# Designing a minibinder for a Brachyspira macro domain

A tyrosine sits on a loop of the target, a macro domain-containing protein from Brachyspira, offering a ring to pack against and a hydroxyl for hydrogen bonding. Around it, glycine-rich loops make up much of the site.

Target sequence: MRVSAKHIDKLEDDEVFVFGSNTEGMHAGGAARMAMNWGAIYGKAFGLQGKTFAIPTVDYTRSGKMSIDEIKKYVDEFLDFTIKNKDKKFLVTEIGCGIAGFKVSEIAPLFRKALEYSNVYLPERFINYLKDNY

Starting binder, 87 residues: MTLEEKVNEISKETGMSKRSIYFIIDMLLHEVSELTGEKDLDKLKKKVSEHAEEIKELAELFLKNIENPEILDGLTGKIAKKVALAS

Folding the sequences together gives this model.
Amino acid sequence: MRVSAKHIDKLEDDEVFVFGSNTEGMHAGGAARMAMNWGAIYGKAFGLQGKTFAIPTVDYTRSGKMSIDEIKKYVDEFLDFTIKNKDKKFLVTEIGCGIAGFKVSEIAPLFRKALEYSNVYLPERFINYLKDNY
Amino acid sequence: MTLEEKVNEISKETGMSKRSIYFIIDMLLHEVSELTGEKDLDKLKKKVSEHAEEIKELAELFLKNIENPEILDGLTGKIAKKVALAS
């Protein structure tokens, strides 16, 4: 089973750190601050940047949480990118499950198709949820 | 007043871009969340927005110390502890 480690402190040459971002791409705290060590780009809220890939999950300029439908669109684009870049290994973090305020039960389903992808590594909690419920 | 309205006000008062102010806010929200265990963004925004004068002070210090980010990290940490303890 392809499991993304809970703590990632080093990336191999073919590994991409996939993290949750705010819609402005501030990258100042949480996993996004770690991503700056691996080439995340200030001001870039979505997509490949250095050895990282950002997925927006929080918008500080609005009240409440982003909708799941908004996040799903970004995740779908991410998954399409992984299919087109099979030379890379994508290490997915628990995006949206920190201050973005989403439960694993709300985010993990968006990654269900990735269980079949040879180059996508998911958090253990996402994998367990998907196995228990699908 | 919403956090966005306070950001607009701080930007006008300091001349700092809204983007730079949101960078400080992003740092504070994460640090306060870590210190308190709170993960509800609306609650975190409320706590941070109640300290608008401290955010303004950090923004002004950020402008004066743009070549020394370690100073900003230390000051942000001190203010995050104050916000976390204020309940």

That tyrosine is target Y60, and the starting binder meets it with helices 2 and 3. None of these binders has been made or tested; all structures and binding effects are predictions.

Each step edits the parent, meaning the best design so far. Residues belong to the binder unless marked as the target's.

## Step 1

Problem: M27 on helix 2 touches target A28, while L41 and L44 on helix 3 touch target Y60 and I99, respectively. Is M27W/L41W/L44I predicted to bind more strongly than the parent, or more weakly?

Solution: Neither; it is about equivalent, and the parent stays. W27 only grazes the target, W41 shifts to target I99, and I44 loses steady contact. A new hydrogen bond from D26 to the backbone of target G29 may help offset the losses.

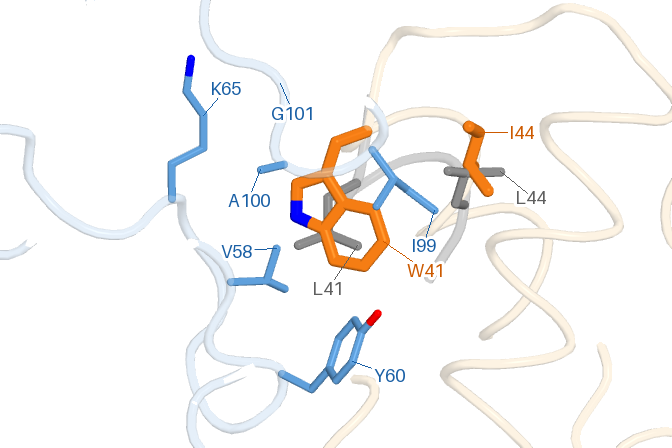
L41W/L44I near target Y60 and I99, with old side chains gray, new ones orange and target residues blue. The close-ups each come from a single predicted structure, whose polar contacts are dashed; the description keeps to bonds found in a majority of the models.

## Step 2

Problem: On helix 2, Y22 rests on target Y60, and H30 on target G29, G30 and I99. D73 on helix 5 forms a salt bridge with target R33. Is Y22R/H30Y/D73W likely to strengthen binding?

Solution: No, it probably weakens it. The variant has no reliable pose, so its contacts cannot explain the result, though tryptophan cannot replace aspartate in a salt bridge.

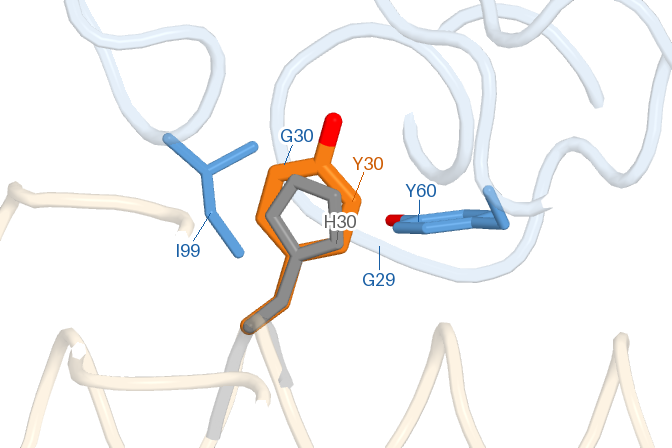
H30Y beside target G29, G30, Y60 and I99.

## Step 3

Problem: D26 on helix 2 hydrogen-bonds to target N22, Y60 and the A28 backbone, and H30 covers target G29 and G30. Loop residue K39 skims the target's I99 loop, while K45 on helix 3 bonds to the backbone of target Y60 and R62. How is D26W/H30I/K39A/K45W expected to bind?

Solution: More weakly than the parent, with no dependable placement. Removing two hydrogen-bonding side chains is a plausible cause, but the four edits cannot be separated.

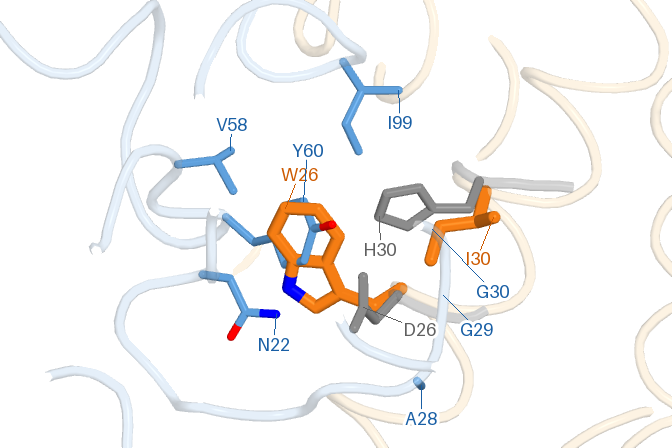
D26W/H30I laid onto the parent's pose, near target N22, A28, G29 and Y60.

## Step 4

Problem: On helix 2, F23 lies against target M26, A28 and Y42, and L29 against target Y60. Judge F23Y/L29G: does predicted binding drop?

Solution: Yes, it drops, and no convincing complex emerges. Glycine removes a packing side chain and tends to loosen helices, which could account for the loss. The tyrosine's own effect cannot be read from this pair.

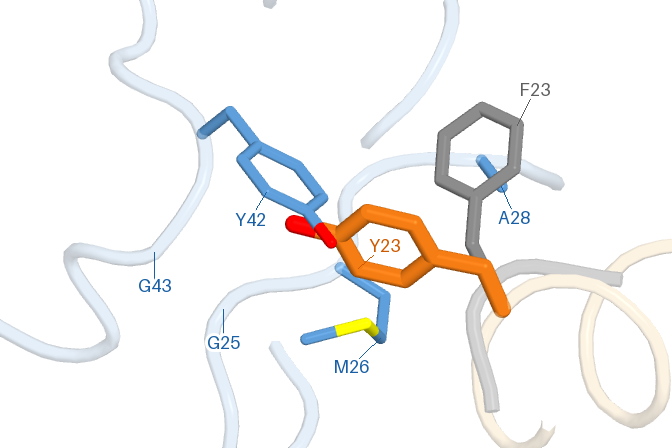
F23Y laid onto the parent's pose, near target M26, A28 and Y42.

## Step 5

Problem: D26 hydrogen-bonds to target N22, Y60 and A28, while K39 brushes the target's I99 loop. Predicted gain, loss or no change from D26H/K39Y?

Solution: Loss. The binder's position becomes uncertain. Histidine is larger than aspartate and mostly neutral, so it may fit poorly among the target's hydrogen-bond donors, although K39Y could also contribute.

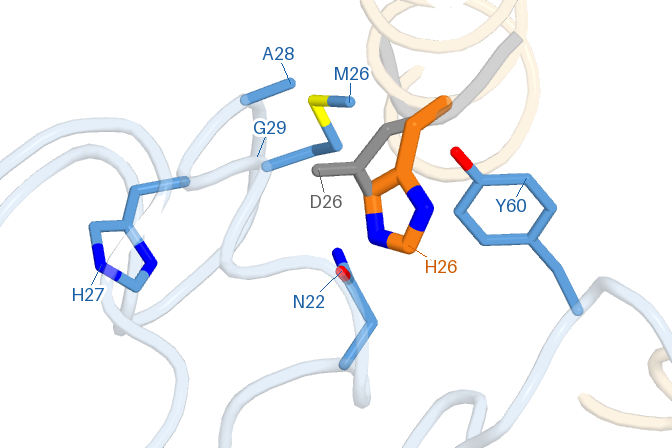
D26H among target N22, M26, A28 and Y60.

## Step 6

Problem: E4 on helix 1 just reaches target T61. Along helix 2, R19 meets target M26 and Y42, Y22 meets target Y60, and M27 meets target A28. Is E4D/R19K/Y22T/M27S modelled as a stronger binder or a weaker one?

Solution: A weaker one, without a trustworthy pose. All four side chains shrink, so lost packing is a reasonable guess. Threonine and serine also suit helices relatively poorly.

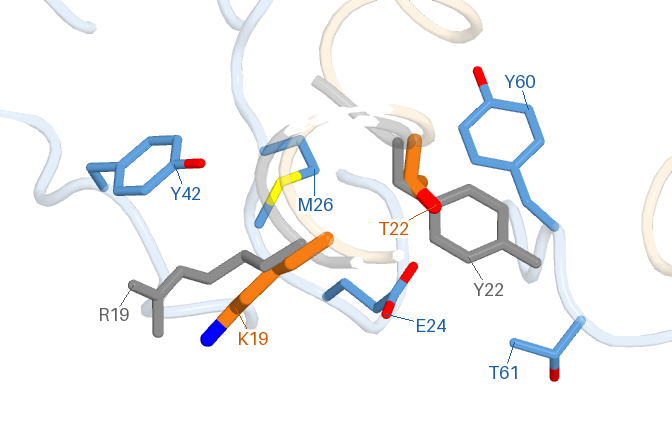
R19K/Y22T near target E24, M26, Y42 and Y60.

## Step 7

Problem: Y22 leans on target Y60, and loop residue N65 has no lasting target contact. Is Y22R/N65K likely to strengthen binding?

Solution: No, it is probably neutral, so the starting design remains the parent. R22 trades ring packing for a salt bridge with target E24, apparently an even exchange. This suggests that Y22R alone does not explain step 2.

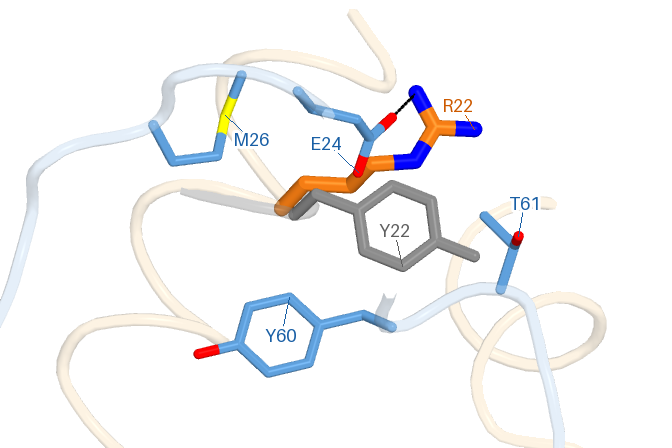
Y22R near target E24, M26, Y60 and T61.

## Step 8

Problem: L41 and K45 both touch target Y60, and K45 also bonds to the target backbone. M16, in a loop, and E50, on helix 3, make no steady contact. How is M16I/L41V/K45M/E50D expected to bind?

Solution: More tightly than the parent, and all four edits carry forward. V41 nestles among target Y60, G64, K65, I99 and A100, and its backbone hydrogen-bonds to that of target I99. M45 gives up lysine's hydrogen bonds but rests on target Y60 and G64. The smaller valine may let helix 3 sit closer, though no edit is isolated.

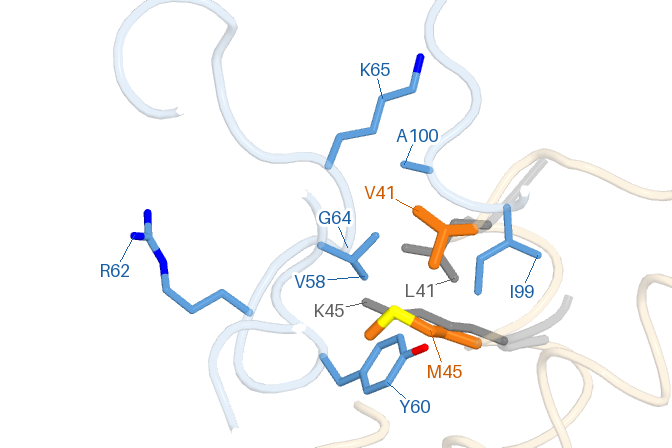
L41V/K45M among target Y60, G64, K65 and I99.

## Step 9

Problem: In this parent, E4 contacts target T61, and M45 contacts target Y60 and G64. Judge E4M/M45Q: does predicted binding drop?

Solution: Yes, it drops. M4 still meets target T61, but Q45 hardly reaches the target, and V41 loses target Y60 and G64. Polar glutamine may seat helix 3 less well than methionine does.

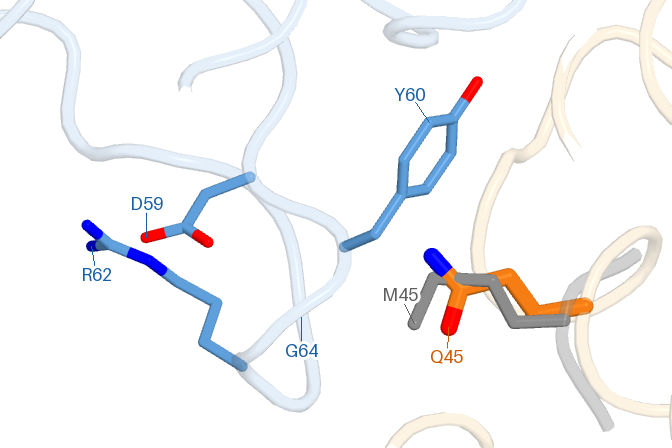
M45Q near target D59, Y60, R62 and G64.

## Step 10

Problem: D26 bonds to target N22, Y60 and A28; M27 and H30 lie along target A28 to G30; and K39 grazes the target's I99 loop. Predicted gain, loss or no change from D26I/M27V/H30Y/K39V?

Solution: A large loss, with no reliable pose to inspect. Isoleucine cannot make aspartate's side-chain hydrogen bonds, and adjacent beta-branched residues may also strain helix 2.

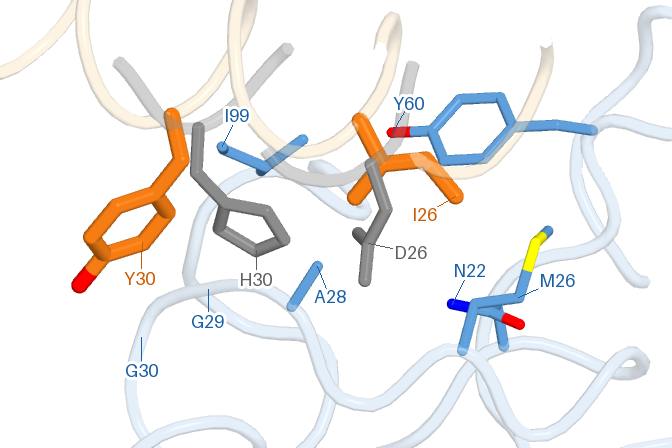
D26I/H30Y near target N22, A28, G30 and Y60.

## Step 11

Problem: F23 sits on target M26, A28 and Y42, while loop residue E38 has no stable contact. Is F23Y/E38I modelled as a stronger binder or a weaker one?

Solution: A far stronger one, and it becomes the parent. Y23 keeps the same partners, and I38 still has none. New hydrogen bonds join the backbones of D40 and target I99, and link D42 to the backbone of target K65. I38 may reshape its loop, or tyrosine may suit the patch better; the credit cannot be divided. L29G now looks the likelier cause of the loss in step 4.

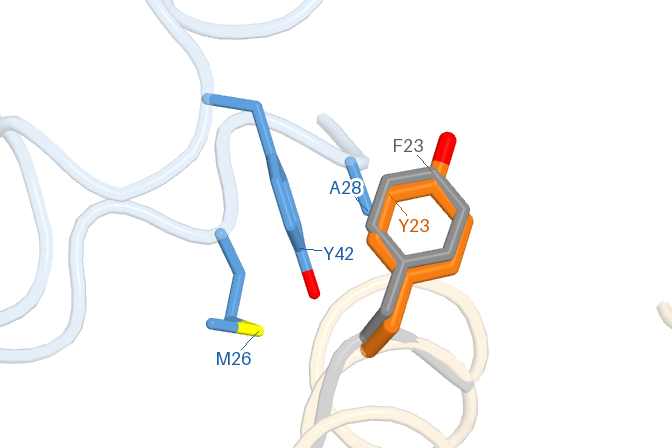
F23Y against target M26, A28 and Y42.

## Step 12

Problem: V41 fits among target V58, Y60, G64, K65 and A100, and D73 pairs with target R33. Is V41G/D73Q likely to strengthen binding?

Solution: No, it probably weakens it greatly. Both new residues make only glancing contact. The salt bridge disappears, as do the hydrogen bonds from positions 40, 41 and 42. Valine's packing may hold that stretch in place, though the lost charge could matter too.

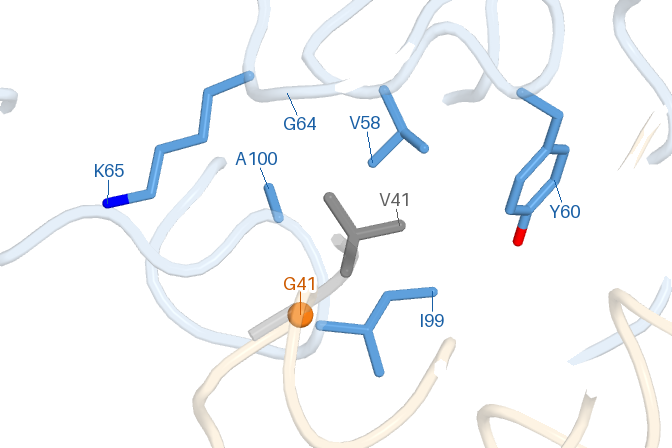
V41G among target V58, Y60, K65 and I99.

## Step 13

Problem: D26 bonds to target N22, Y60 and A28, and H30 lies over target G29, G30 and I99. How is D26S/H30E expected to bind?

Solution: Far more weakly than the parent. S26 touches target Y60 but makes none of the hydrogen bonds, and E30 loses target G30. Polarity alone seems insufficient: serine lacks aspartate's reach and charge, and glutamate has no ring to lay against glycines.

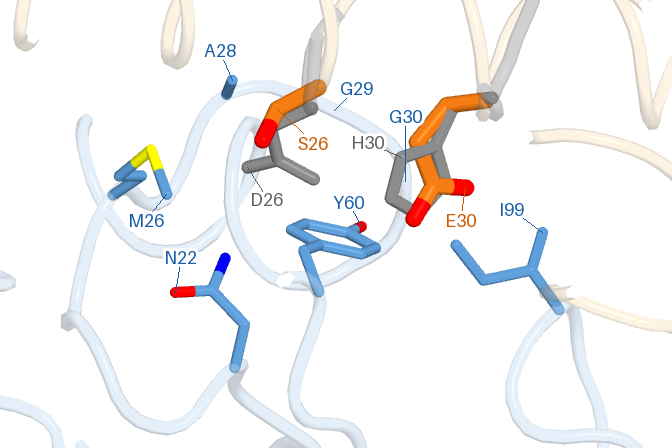
D26S/H30E near target N22, G29, G30 and Y60.

## Step 14

Problem: D26 bonds to target N22, Y60 and A28, V41 sits between the target's Y60 and I99 loops, and D42 on helix 3 bonds to the backbone of target K65. Judge D26W/V41W/D42Y: does predicted binding drop?

Solution: Yes, it drops sharply. Both tryptophans contact target V58, Y60 and I99, and the binder's Y42 touches target S63. The backbone bond at position 41 survives, but both aspartates' hydrogen bonds vanish. Aromatic bulk apparently cannot make up for them.

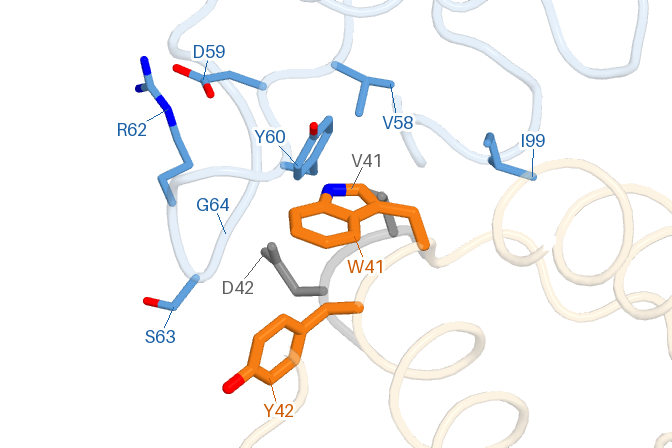
V41W/D42Y near target V58, Y60, S63 and I99.

## Step 15

Problem: R19 rests on target Y42, and V41 on target V58, Y60, G64, K65 and A100. Predicted gain, loss or no change from R19F/V41I?

Solution: Loss. F19 adds contact with target M26, but I41 loses target Y60, G64 and A100, and D40 loses its backbone bond to target I99. One extra carbon may be too much for a close fit here, although R19F could share responsibility.

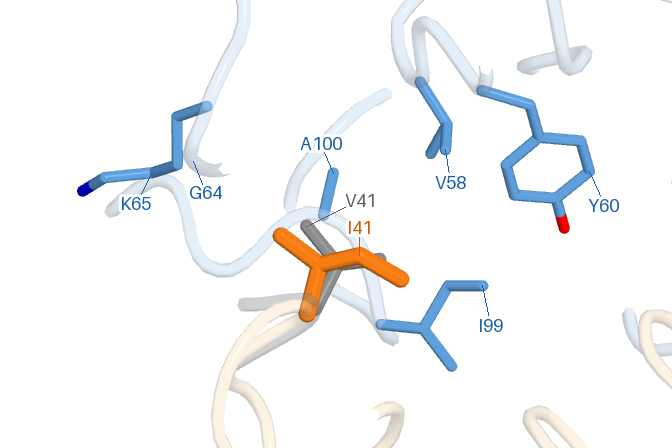
V41I among target V58, Y60, G64 and I99.

## Step 16

Problem: Y22 touches target M26, Y60 and T61; Y23 touches target M26, A28 and Y42; and H30 touches target G29, G30 and I99. Is Y22R/Y23F/H30E modelled as a stronger binder or a weaker one?

Solution: A weaker one. R22 pairs with target E24, but F23 loses target M26 and E30 loses target G30. Since Y22R appears tolerated in step 7, the other two edits are the likelier causes.

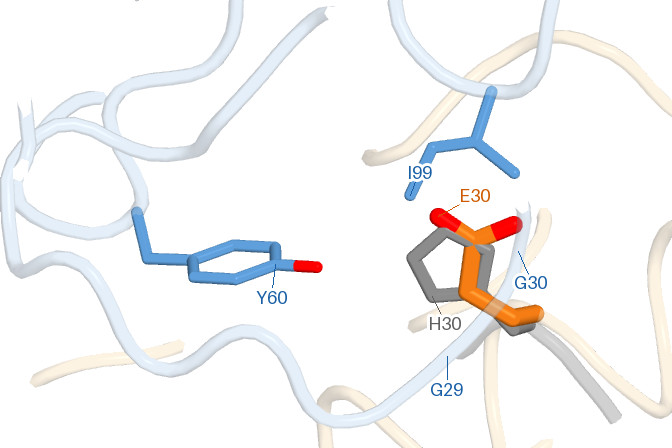
H30E beside target G29, G30, Y60 and I99.

## Step 17

Problem: E4 lightly brushes target T61, and L29 lies against target Y60. Is E4K/L29I likely to strengthen binding?

Solution: Yes, likely, and both edits carry forward. K4 and I29 keep the same partners, so contacts do not explain the gain. Isoleucine may fit the target's ring better, or the charge reversal may help.

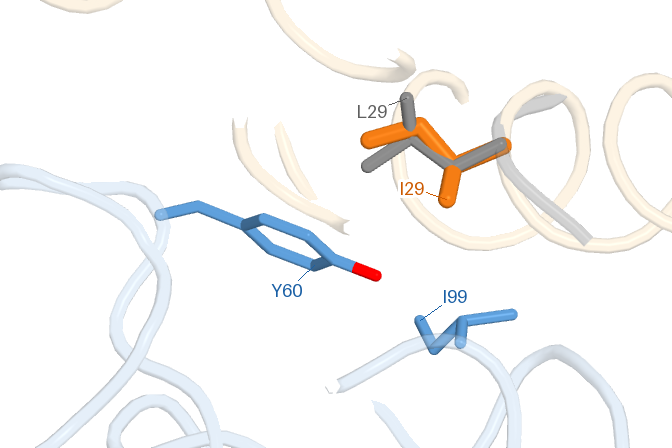
L29I beside target Y60 and I99.

## Step 18

Problem: Y23 covers target M26, A28 and Y42, and I29 meets target Y60. How is Y23I/I29L expected to bind?

Solution: More weakly than the parent. I23 no longer reaches target A28, while L29 still meets target Y60. A ring probably spans the patch better than isoleucine, though undoing L29I may also carry a cost.

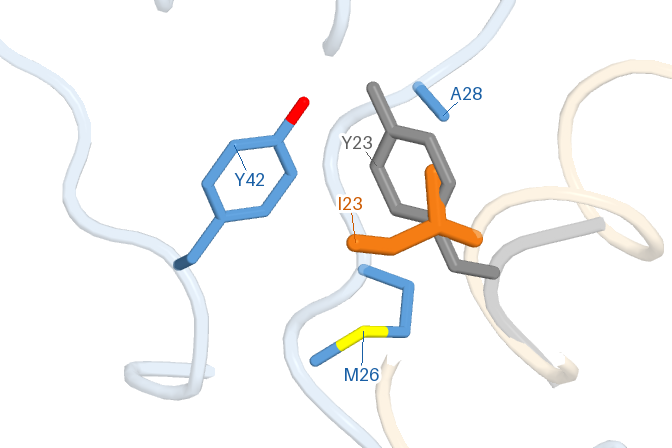
Y23I against target M26, A28 and Y42.

## Step 19

Problem: K39 now rests on target G98, while I24 on helix 2 and E67 in a loop have no steady contact. Judge I24P/K39D/E67D: does predicted binding drop?

Solution: No, it climbs, and all three edits are kept. D39 stays on target G98, and P24 and D67 remain off the interface. R19 gains a salt bridge with target E24 and contact with target M26. Proline usually disrupts helices, but here it might adjust helix 2 favorably; the responsible edit is unknown.

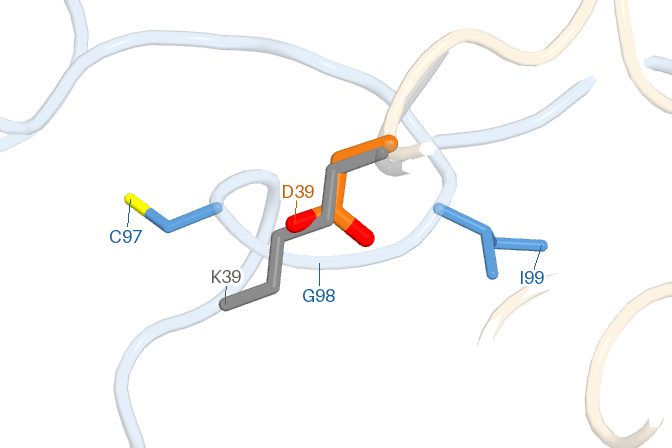
K39D beside target C97, G98 and I99.

## The resulting design

The best design comes from step 19 and is predicted to bind far better than the start. It carries E4K/M16I/F23Y/I24P/L29I/E38I/K39D/L41V/K45M/E50D/E67D.

Final sequence: MTLKEKVNEISKETGISKRSIYYPIDMLIHEVSELTGIDDVDKLMKKVSDHAEEIKELAELFLKNIDNPEILDGLTGKIAKKVALAS

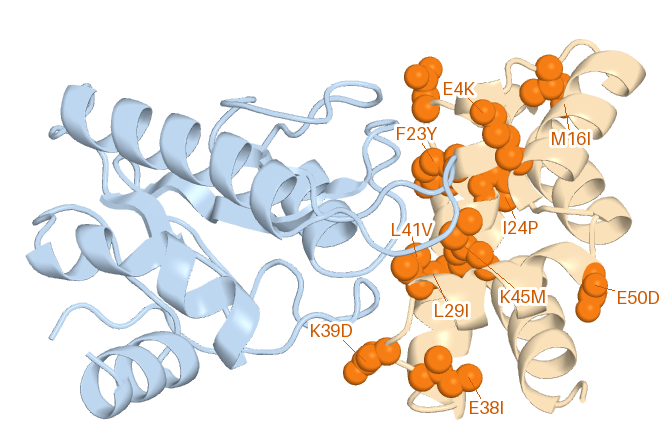
The whole final complex, with the target pale blue, the binder pale orange and side chains that differ from the start as orange spheres.

## What this target wants

The predictions favor aspartate at binder position 26, which in the final model hydrogen-bonds to target N22, Y60 and the backbone of A28 and G29. They also favor histidine at 30, lying against target G29 and G30. Every variant replacing either residue fares worse, though always alongside other edits.

Around this center, the favored design places tyrosine at 23 to pack against and hydrogen-bond to target Y42, with hydrophobic I29 and M45 on target Y60. Position 41 appears to want valine, large enough to pack yet small enough to let the backbones meet at target I99. M27 and L44 add nonpolar contact. At the edges, R19 and D73 pair with target E24 and R33, respectively, and position 22 seems to accept tyrosine or arginine.

The predictions disfavor variants with glycine at 29 or 41, a larger residue in place of V41, glutamine at 45, isoleucine at 23, or no negative charge at 73. Because the edits come in groups, each of these preferences is an inference. Together they favor keeping the central hydrogen bonds and surrounding target Y60 with closely fitting side chains.